Q: The target is a DUF2283 domain-containing protein from Thermoprotei, with this sequence: MPDPAREYLIGNLDRVRLDYDRATDTLHISFGEPPEEVDEAILTEEDIGYRIKDGRIVSITIYNLLKRLGLEV

The starting binder, numbered sequentially like the target, is this nanobody: QVQLQESGGGLVQPGGSLRLSCAASGRTSNINAYSWFRQAPGKEREFVAVAVKSNGEKFYADSVQGRFTVSRDDAKNTVYLQMNSLKPEDTAVYYCAIGQGVSRRGTYDYWGQGTQVTVSS

A: All structures and binding changes here are computed, reflecting a model's assessment of each variant's interface rather than any measurement.

Q: In the binder's CDR2, Glu57 hydrogen-bonds to the target's Thr61 and Tyr63. What does Glu57Phe do?

A: The modelled interface is about the same, so the starting sequence remains the working design. The ring gives up those bonds and rests against target His28 and Arg51, apparently an even trade.

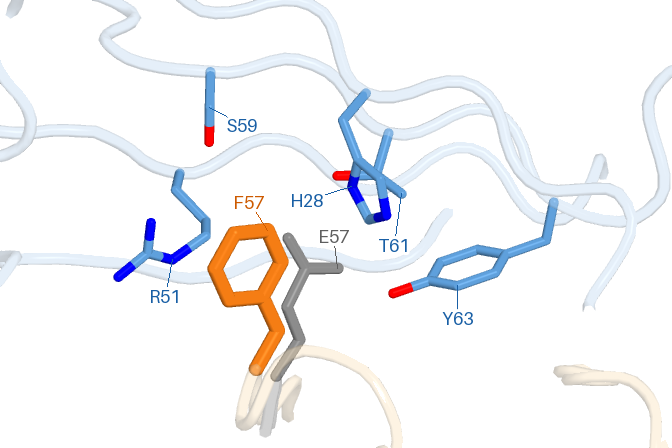
Glu57Phe near target His28, Arg51, Thr61 and Tyr63, with the old side chain gray, the new one orange and target residues blue. In every panel, a dashed line is a polar contact in that particular model; some don't hold up in repeat predictions, and the text doesn't count them.

Q: Binder Asn55 lies against target His28 and hydrogen-bonds to Tyr63. What about Asn55Asp?

A: The modelled interface improves, and this becomes the working design. Aspartate keeps the same contacts, so they don't explain the gain. Its negative charge may suit the histidine, or make it a better acceptor for the tyrosine hydroxyl.

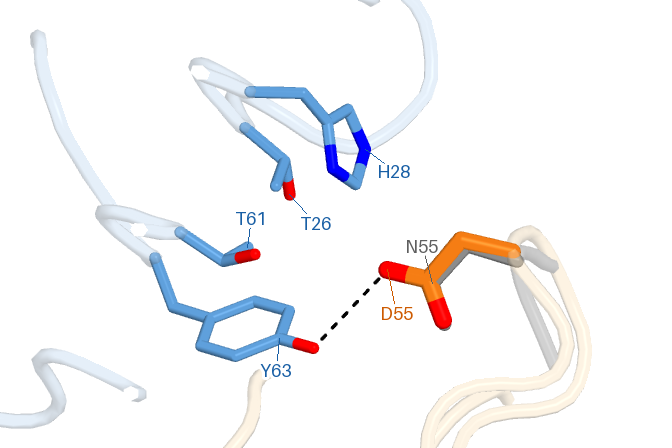
Asn55Asp beside target His28 and Tyr63.

Q: Binder Ser54 grazes target Asp21 and Thr24, and Gly101 in CDR3 grazes Asn64. What if Ser54Pro and Gly101Ser accompany the reversal Asp55Asn?

A: The modelled interface deteriorates. Pro54 remains peripheral and Ser101 hydrogen-bonds to Asn64, while Asn55 bonds to His28 instead of Tyr63. Undoing the aspartate probably contributes, though the others may too.

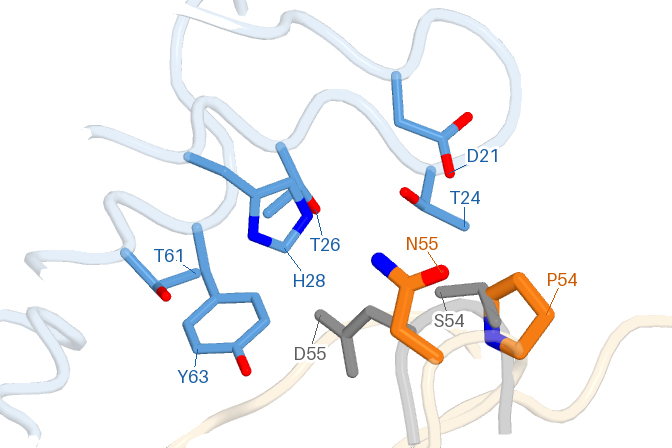
Asp55Asn and Ser54Pro near target Asp21, Thr24, His28 and Tyr63.

Q: Asn32, in the binder's CDR1, brushes target Thr24. How does Asn32Gly fare with Ser54Asp and Asp55Tyr?

A: Here the modelled interface deteriorates sharply. Gly32 has no stable contact, and Tyr55 meets His28 without bonding to Tyr63. Asp54 hydrogen-bonds to Thr24 and His28 but sits close to target Asp21. Charge repulsion and the missing Tyr63 bond are both plausible causes.

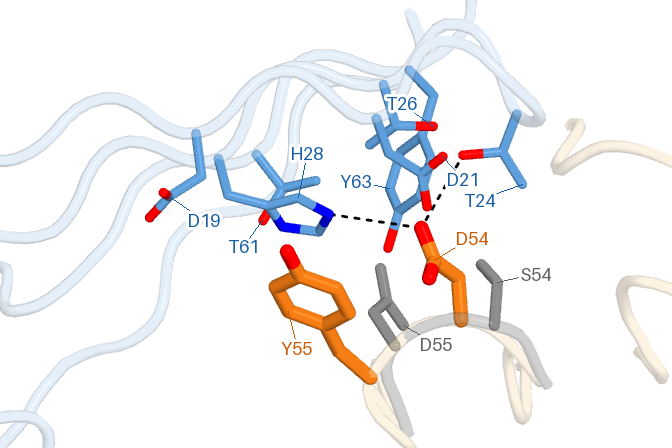
Asp55Tyr and Ser54Asp among target Asp21, Thr24, His28 and Tyr63.

Q: Binder Phe59, in CDR2, covers target Ala41, Ile42, Leu43, Gly49 and Tyr63. What happens with Phe59Trp?

A: The modelled interface deteriorates, even though tryptophan keeps those neighbors, reaches Tyr50, Arg51 and Thr61, and hydrogen-bonds to Tyr63. The larger ring may fit this largely nonpolar patch less comfortably; extra contacts need not mean a better fit.

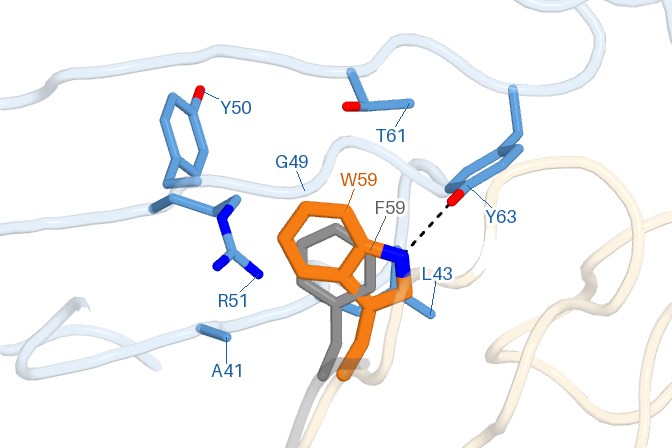
Phe59Trp over target Ala41, Leu43, Gly49 and Tyr63.

Q: And Phe59Ser with Lys58Glu, where the binder's lysine only skims target Ala41 and Arg51?

A: The modelled interface deteriorates by a wide margin. Glu58 makes a backbone hydrogen bond with Arg51, but Ser59 retains only Leu43, and binder Asp55 loses its bond to Tyr63. Uncovering the nonpolar patch is the likeliest cause, though the mutations come as a pair.

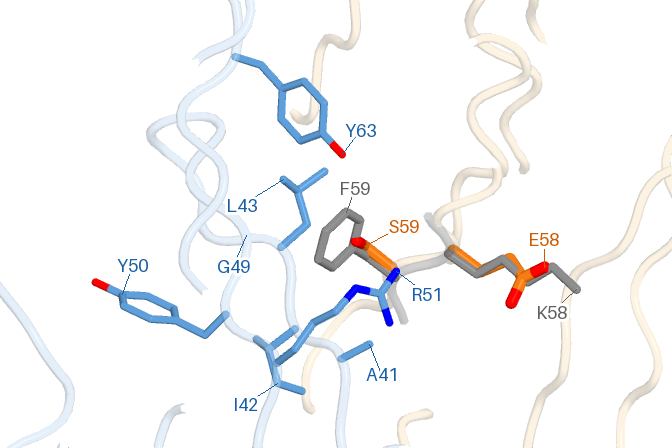
Phe59Ser and Lys58Glu near target Ala41, Leu43, Arg51 and Tyr63.

Q: Arg105, in the binder's CDR3, hydrogen-bonds to the backbone of target Glu45. What does Arg105Ile change?

A: The modelled interface holds level, and the mutation is not kept. Isoleucine hardly reaches Glu45, which suggests that the arginine's bond and charge add little at this target loop.

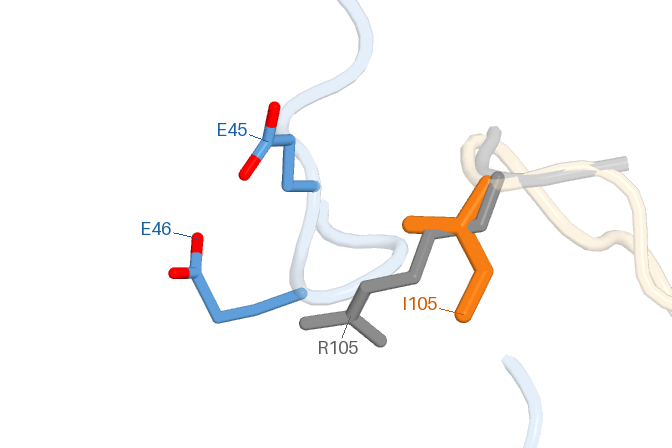
Arg105Ile beside target Glu45 and Glu46.

Q: What about Ser54Thr with Glu57Gln, changing the binder's light touch on Asp21 and Thr24 and its bonds to Thr61 and Tyr63?

A: There is no real change in the modelled interface, so neither is kept. Thr54 settles against Thr24, and Gln57 bonds only to Thr61. Position 57 again seems not to need a charge.

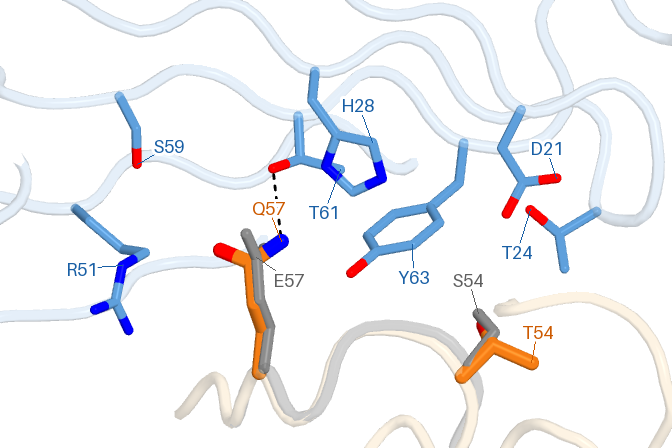
Glu57Gln and Ser54Thr near target Thr24, Thr61 and Tyr63.

Q: Binder Gly101 and Ser103 just brush target Asn64 and Asp47, respectively. How do Gly101Gln and Ser103Phe fare?

A: The modelled interface stays much as it is, and so does the working design. Gln101 hydrogen-bonds to target Asn64 and Lys67, while Phe103 finds only glancing contacts. The new bonds may merely replace bonds to water, or the mutations may offset each other.

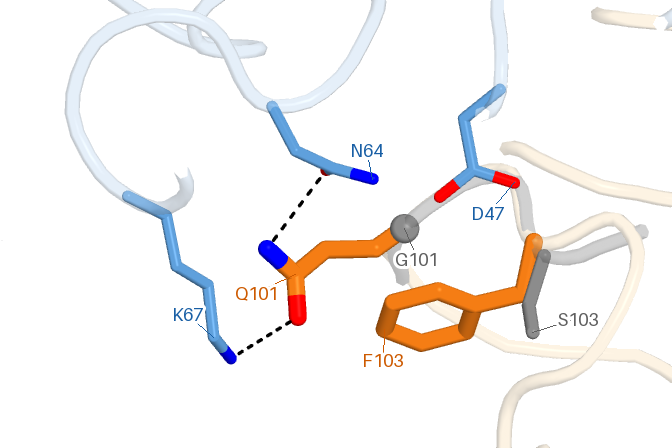
Gly101Gln and Ser103Phe near target Asp47, Asn64 and Lys67.

Q: Binder Val102 sits against target Leu43 and Tyr63, its backbone bonded to Asn64. What follows from Val102Ile with Ser54Gly and Asp55Asn?

A: The modelled interface deteriorates markedly. Ile102 keeps valine's contacts and adds Asp47, but Gly54 loses touch and Asn55 only grazes His28. In the binder's framework, Phe47 leaves Leu43, Gln65 leaves Glu40, and Tyr60 loses its backbone bond to Ala41. A loosened CDR2 may shift the whole binder, but no mutation can be singled out.

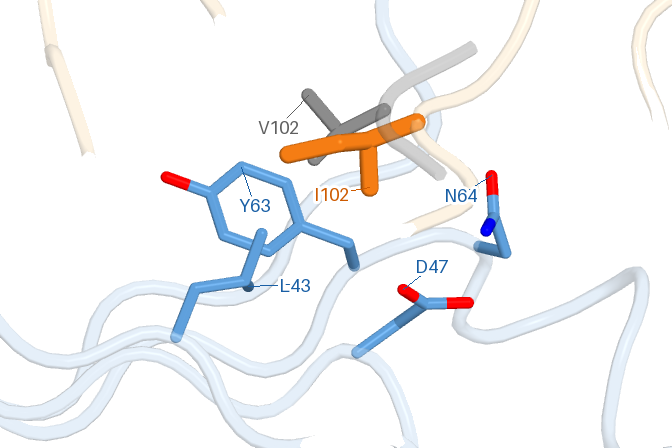
Val102Ile among target Leu43, Asp47, Tyr63 and Asn64.

Q: What does Ser103Leu do alone, at the binder position that brushes target Asp47?

A: With it, the modelled interface deteriorates. Leucine only skims Asp47 and Asn64, binder Arg105 loses its bond to Glu45, and the framework gains some contacts. Since phenylalanine is tolerated here alongside Gly101Gln, bulk alone is a poor explanation, and the cause is unclear.

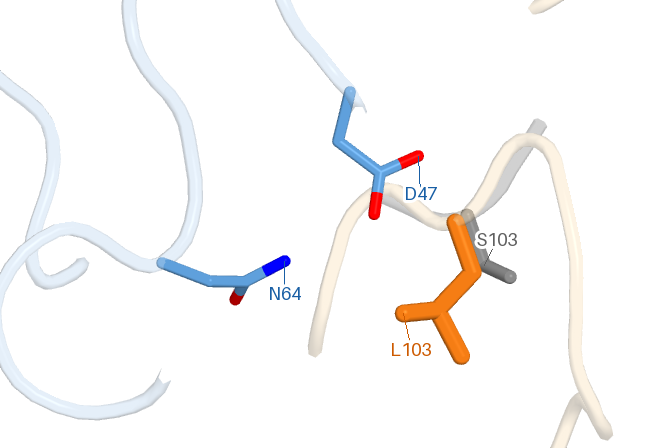
Ser103Leu near target Asp47 and Asn64.

Q: Suppose Asp55Thr, Phe59Leu and Arg105His come together, changing the binder's contacts with His28 and Tyr63, the nonpolar patch, and Glu45?

A: The modelled interface deteriorates. His105 keeps the bond to Glu45's backbone, but Thr55 loses the Tyr63 bond, Leu59 no longer covers Ala41 or Leu43, and binder Val52 parts from Tyr63. The thinner CDR2 contact is the probable cause.

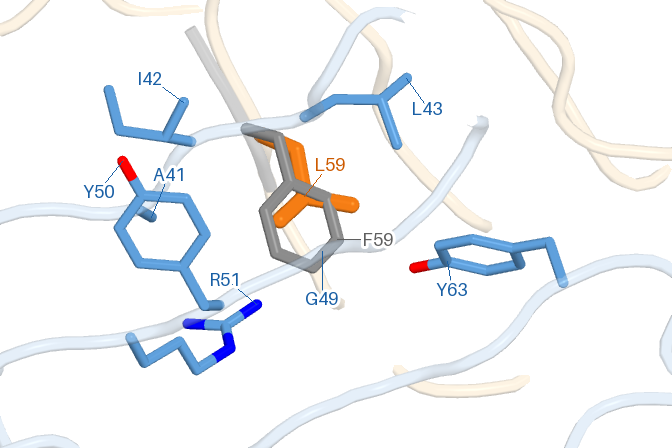
Phe59Leu over target Ala41, Ile42, Leu43, Gly49 and Tyr63.

Q: And Glu57Val with Arg105Lys, at the binder residues bonded to Thr61 and Tyr63, and to Glu45's backbone?

A: The modelled interface is essentially unchanged, and the pair is set aside. Val57 leans on target Arg51, Lys105 scarcely meets Glu45, and some framework contacts with Glu40 and Ala41 disappear. Both mutated positions appear forgiving.

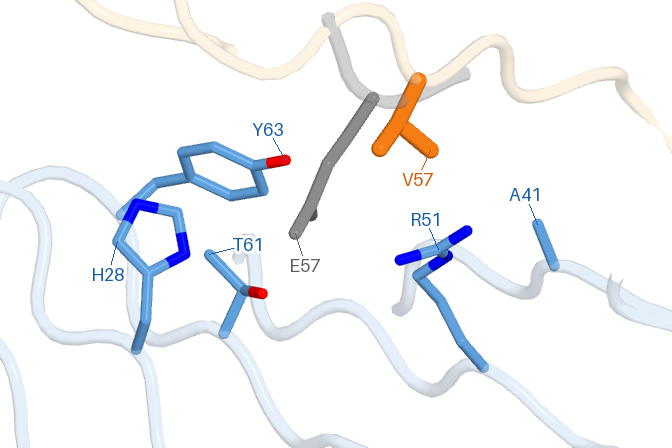
Glu57Val near target Arg51, Thr61 and Tyr63.

Q: Binder Arg104 lies along target Leu43, Thr44 and Glu45, hydrogen-bonding to Leu43's backbone and, through its own backbone, to Asp47. What about Arg104Val with Lys58Leu and Gly101His, at positions that make only faint contact?

A: The modelled interface improves, and all three enter the working design. Val104 keeps the packing and the Asp47 bond, His101 hydrogen-bonds to Asn64, and Leu58 grazes Ala41. Binder Val102 slips off Leu43, but Phe59 reaches Arg51 and Tyr60 gains a backbone bond to Leu43. A shorter residue at 104 may let the binder settle along that target strand, though the credit cannot be divided.

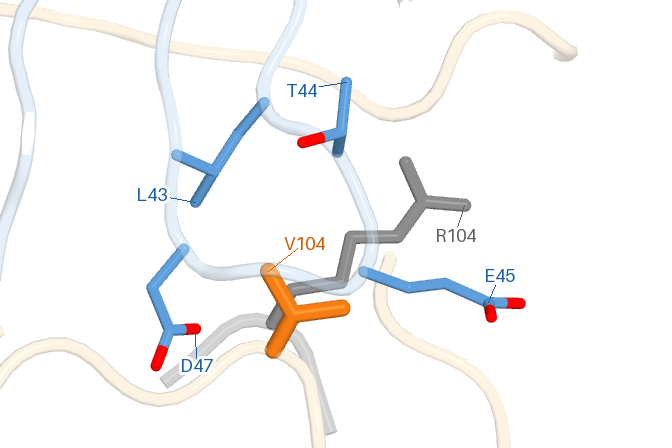
Arg104Val along target Leu43, Thr44, Glu45 and Asp47.

Q: Binder Glu57 now bonds only to Thr61, and Val104 lies along Leu43 to Glu45. What do Glu57Phe and Val104Ala do?

A: Again the modelled interface improves, and both are carried forward. Phe57 rests on His28 and Arg51. Ala104 gives up Thr44 but keeps its other contacts, while binder Val102 regains Leu43 and Arg105 regains its Glu45 bond. Glu57Phe alone makes little difference in the starting design, which hints that alanine lets CDR3 seat better, although the ring may matter more in this new setting.

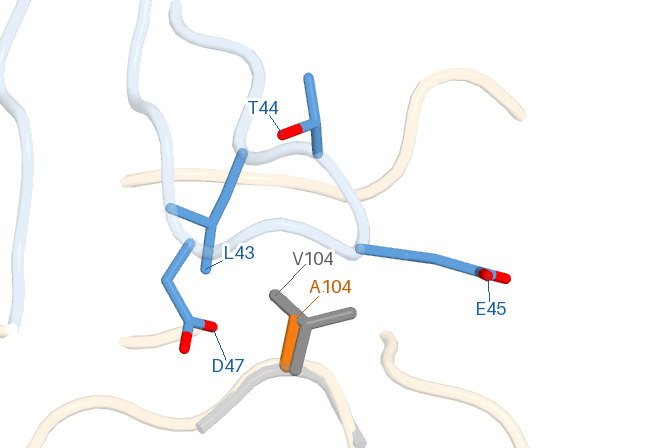
Val104Ala beside target Leu43, Thr44, Glu45 and Asp47.

Q: How about Ser54Thr and Val102Thr, where the binder's serine grazes Thr24 and its valine touches Leu43, Tyr63 and Asn64?

A: The modelled interface neither gains nor loses much, so the working design stands. Thr54 meets Thr24 more fully. Thr102 loses Leu43 but keeps Tyr63 and the backbone bond to Asn64, perhaps because it is shaped much like valine.

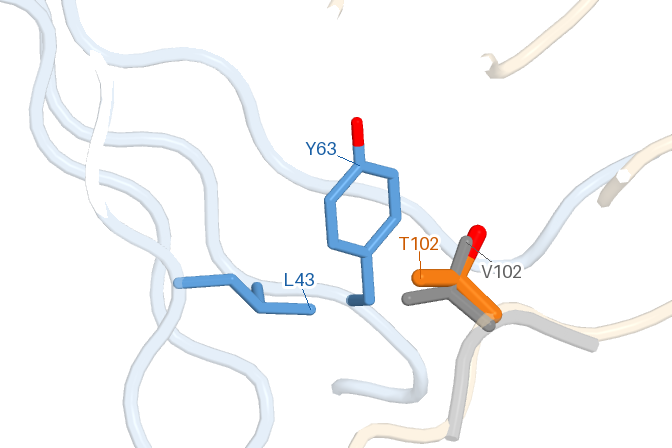
Val102Thr near target Leu43 and Tyr63.

Q: And Val102Thr with Ala104Leu, replacing the binder alanine that sits against Leu43 and Glu45 and bonds to Asp47?

A: The modelled interface deteriorates steeply. Thr102 behaves as before and Leu104 adds Thr44, but binder Tyr60 loses its backbone bond to Leu43 and Gln65 leaves Ile42. As Thr102 is tolerated in the previous variant, suspicion falls on leucine. Its branched bulk may pry the binder off the strand in a way that the longer but flexible arginine can avoid.

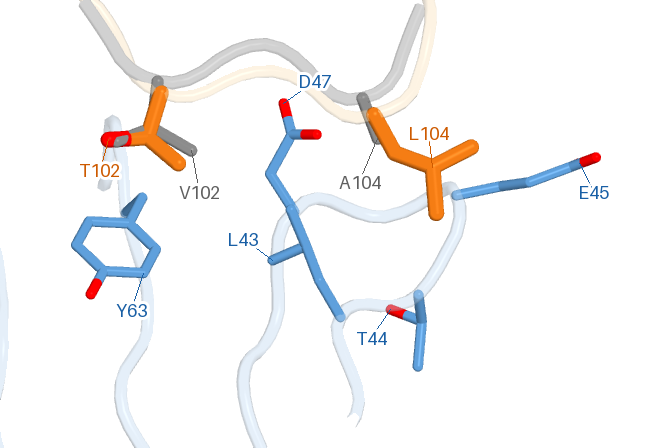
Ala104Leu and Val102Thr near target Leu43, Thr44, Glu45 and Tyr63.

Q: Binder Tyr34 and Thr107 have no lasting target contact. What if Tyr34Phe and Thr107Asn join Val102Leu, at the residue touching Leu43 and Tyr63?

A: The modelled interface comes out about equal, and none is kept. Phe34 and Asn107 stay clear of the target, while Leu102 preserves valine's contacts and adds Asp47. There seems to be room at 102, with no evident reward for filling it.

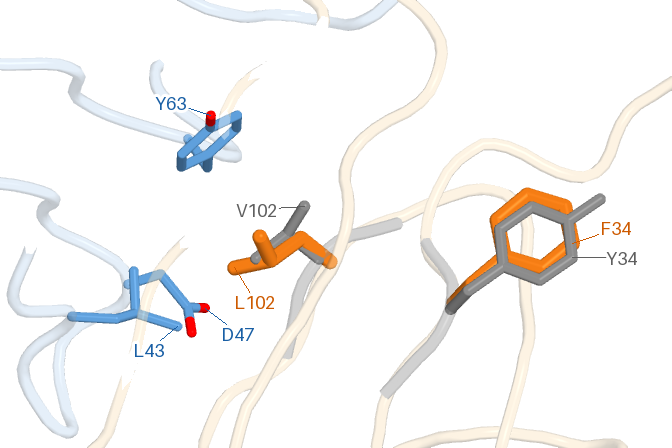
Val102Leu among target Leu43, Asp47 and Tyr63.

Q: Which design is best overall?

A: It carries Asn55Asp, Glu57Phe, Lys58Leu, Gly101His and Arg104Ala. Its modelled interface is confidently predicted and improves greatly on the start. The sequence is: QVQLQESGGGLVQPGGSLRLSCAASGRTSNINAYSWFRQAPGKEREFVAVAVKSDGFLFYADSVQGRFTVSRDDAKNTVYLQMNSLKPEDTAVYYCAIGQHVSARGTYDYWGQGTQVTVSS

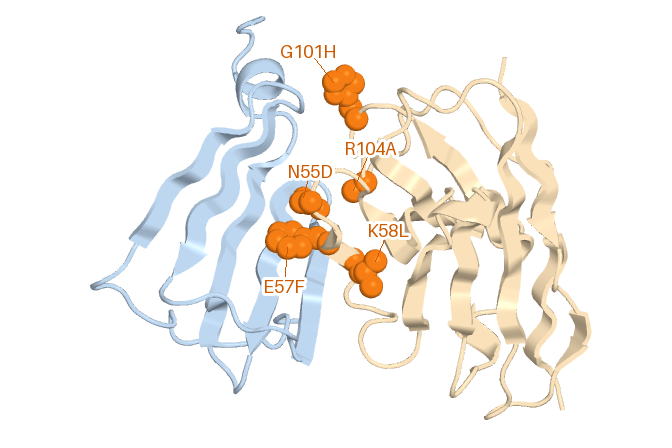
The final complex, with the target pale blue, the binder pale orange and side chains that differ from the start shown as orange spheres.

Q: What does this target want from a binder?

A: The predictions favor covering the surface around target Leu43 and Tyr63. Phenylalanine at binder position 59 is central, supported by Phe47, Val52 and a medium-sized residue such as valine at 102. Backbone hydrogen bonds from binder Tyr60 to Ala41 and Leu43, and from positions 102 and 104 to Asn64 and Asp47, hold the edges.

They also favor aspartate at 55, against target His28 and Tyr63, and a small side chain at 104. Binder positions 57 and 105 accept varied chemistry, while Leu58 and His101 belong to the best design without being tested alone.

The predictions argue against tryptophan at 59 and leucine at 103. Less directly, from combined mutations, they disfavor shrinking Phe59, replacing Asp55, putting leucine at 104, and placing an acid at 54 beside target Asp21.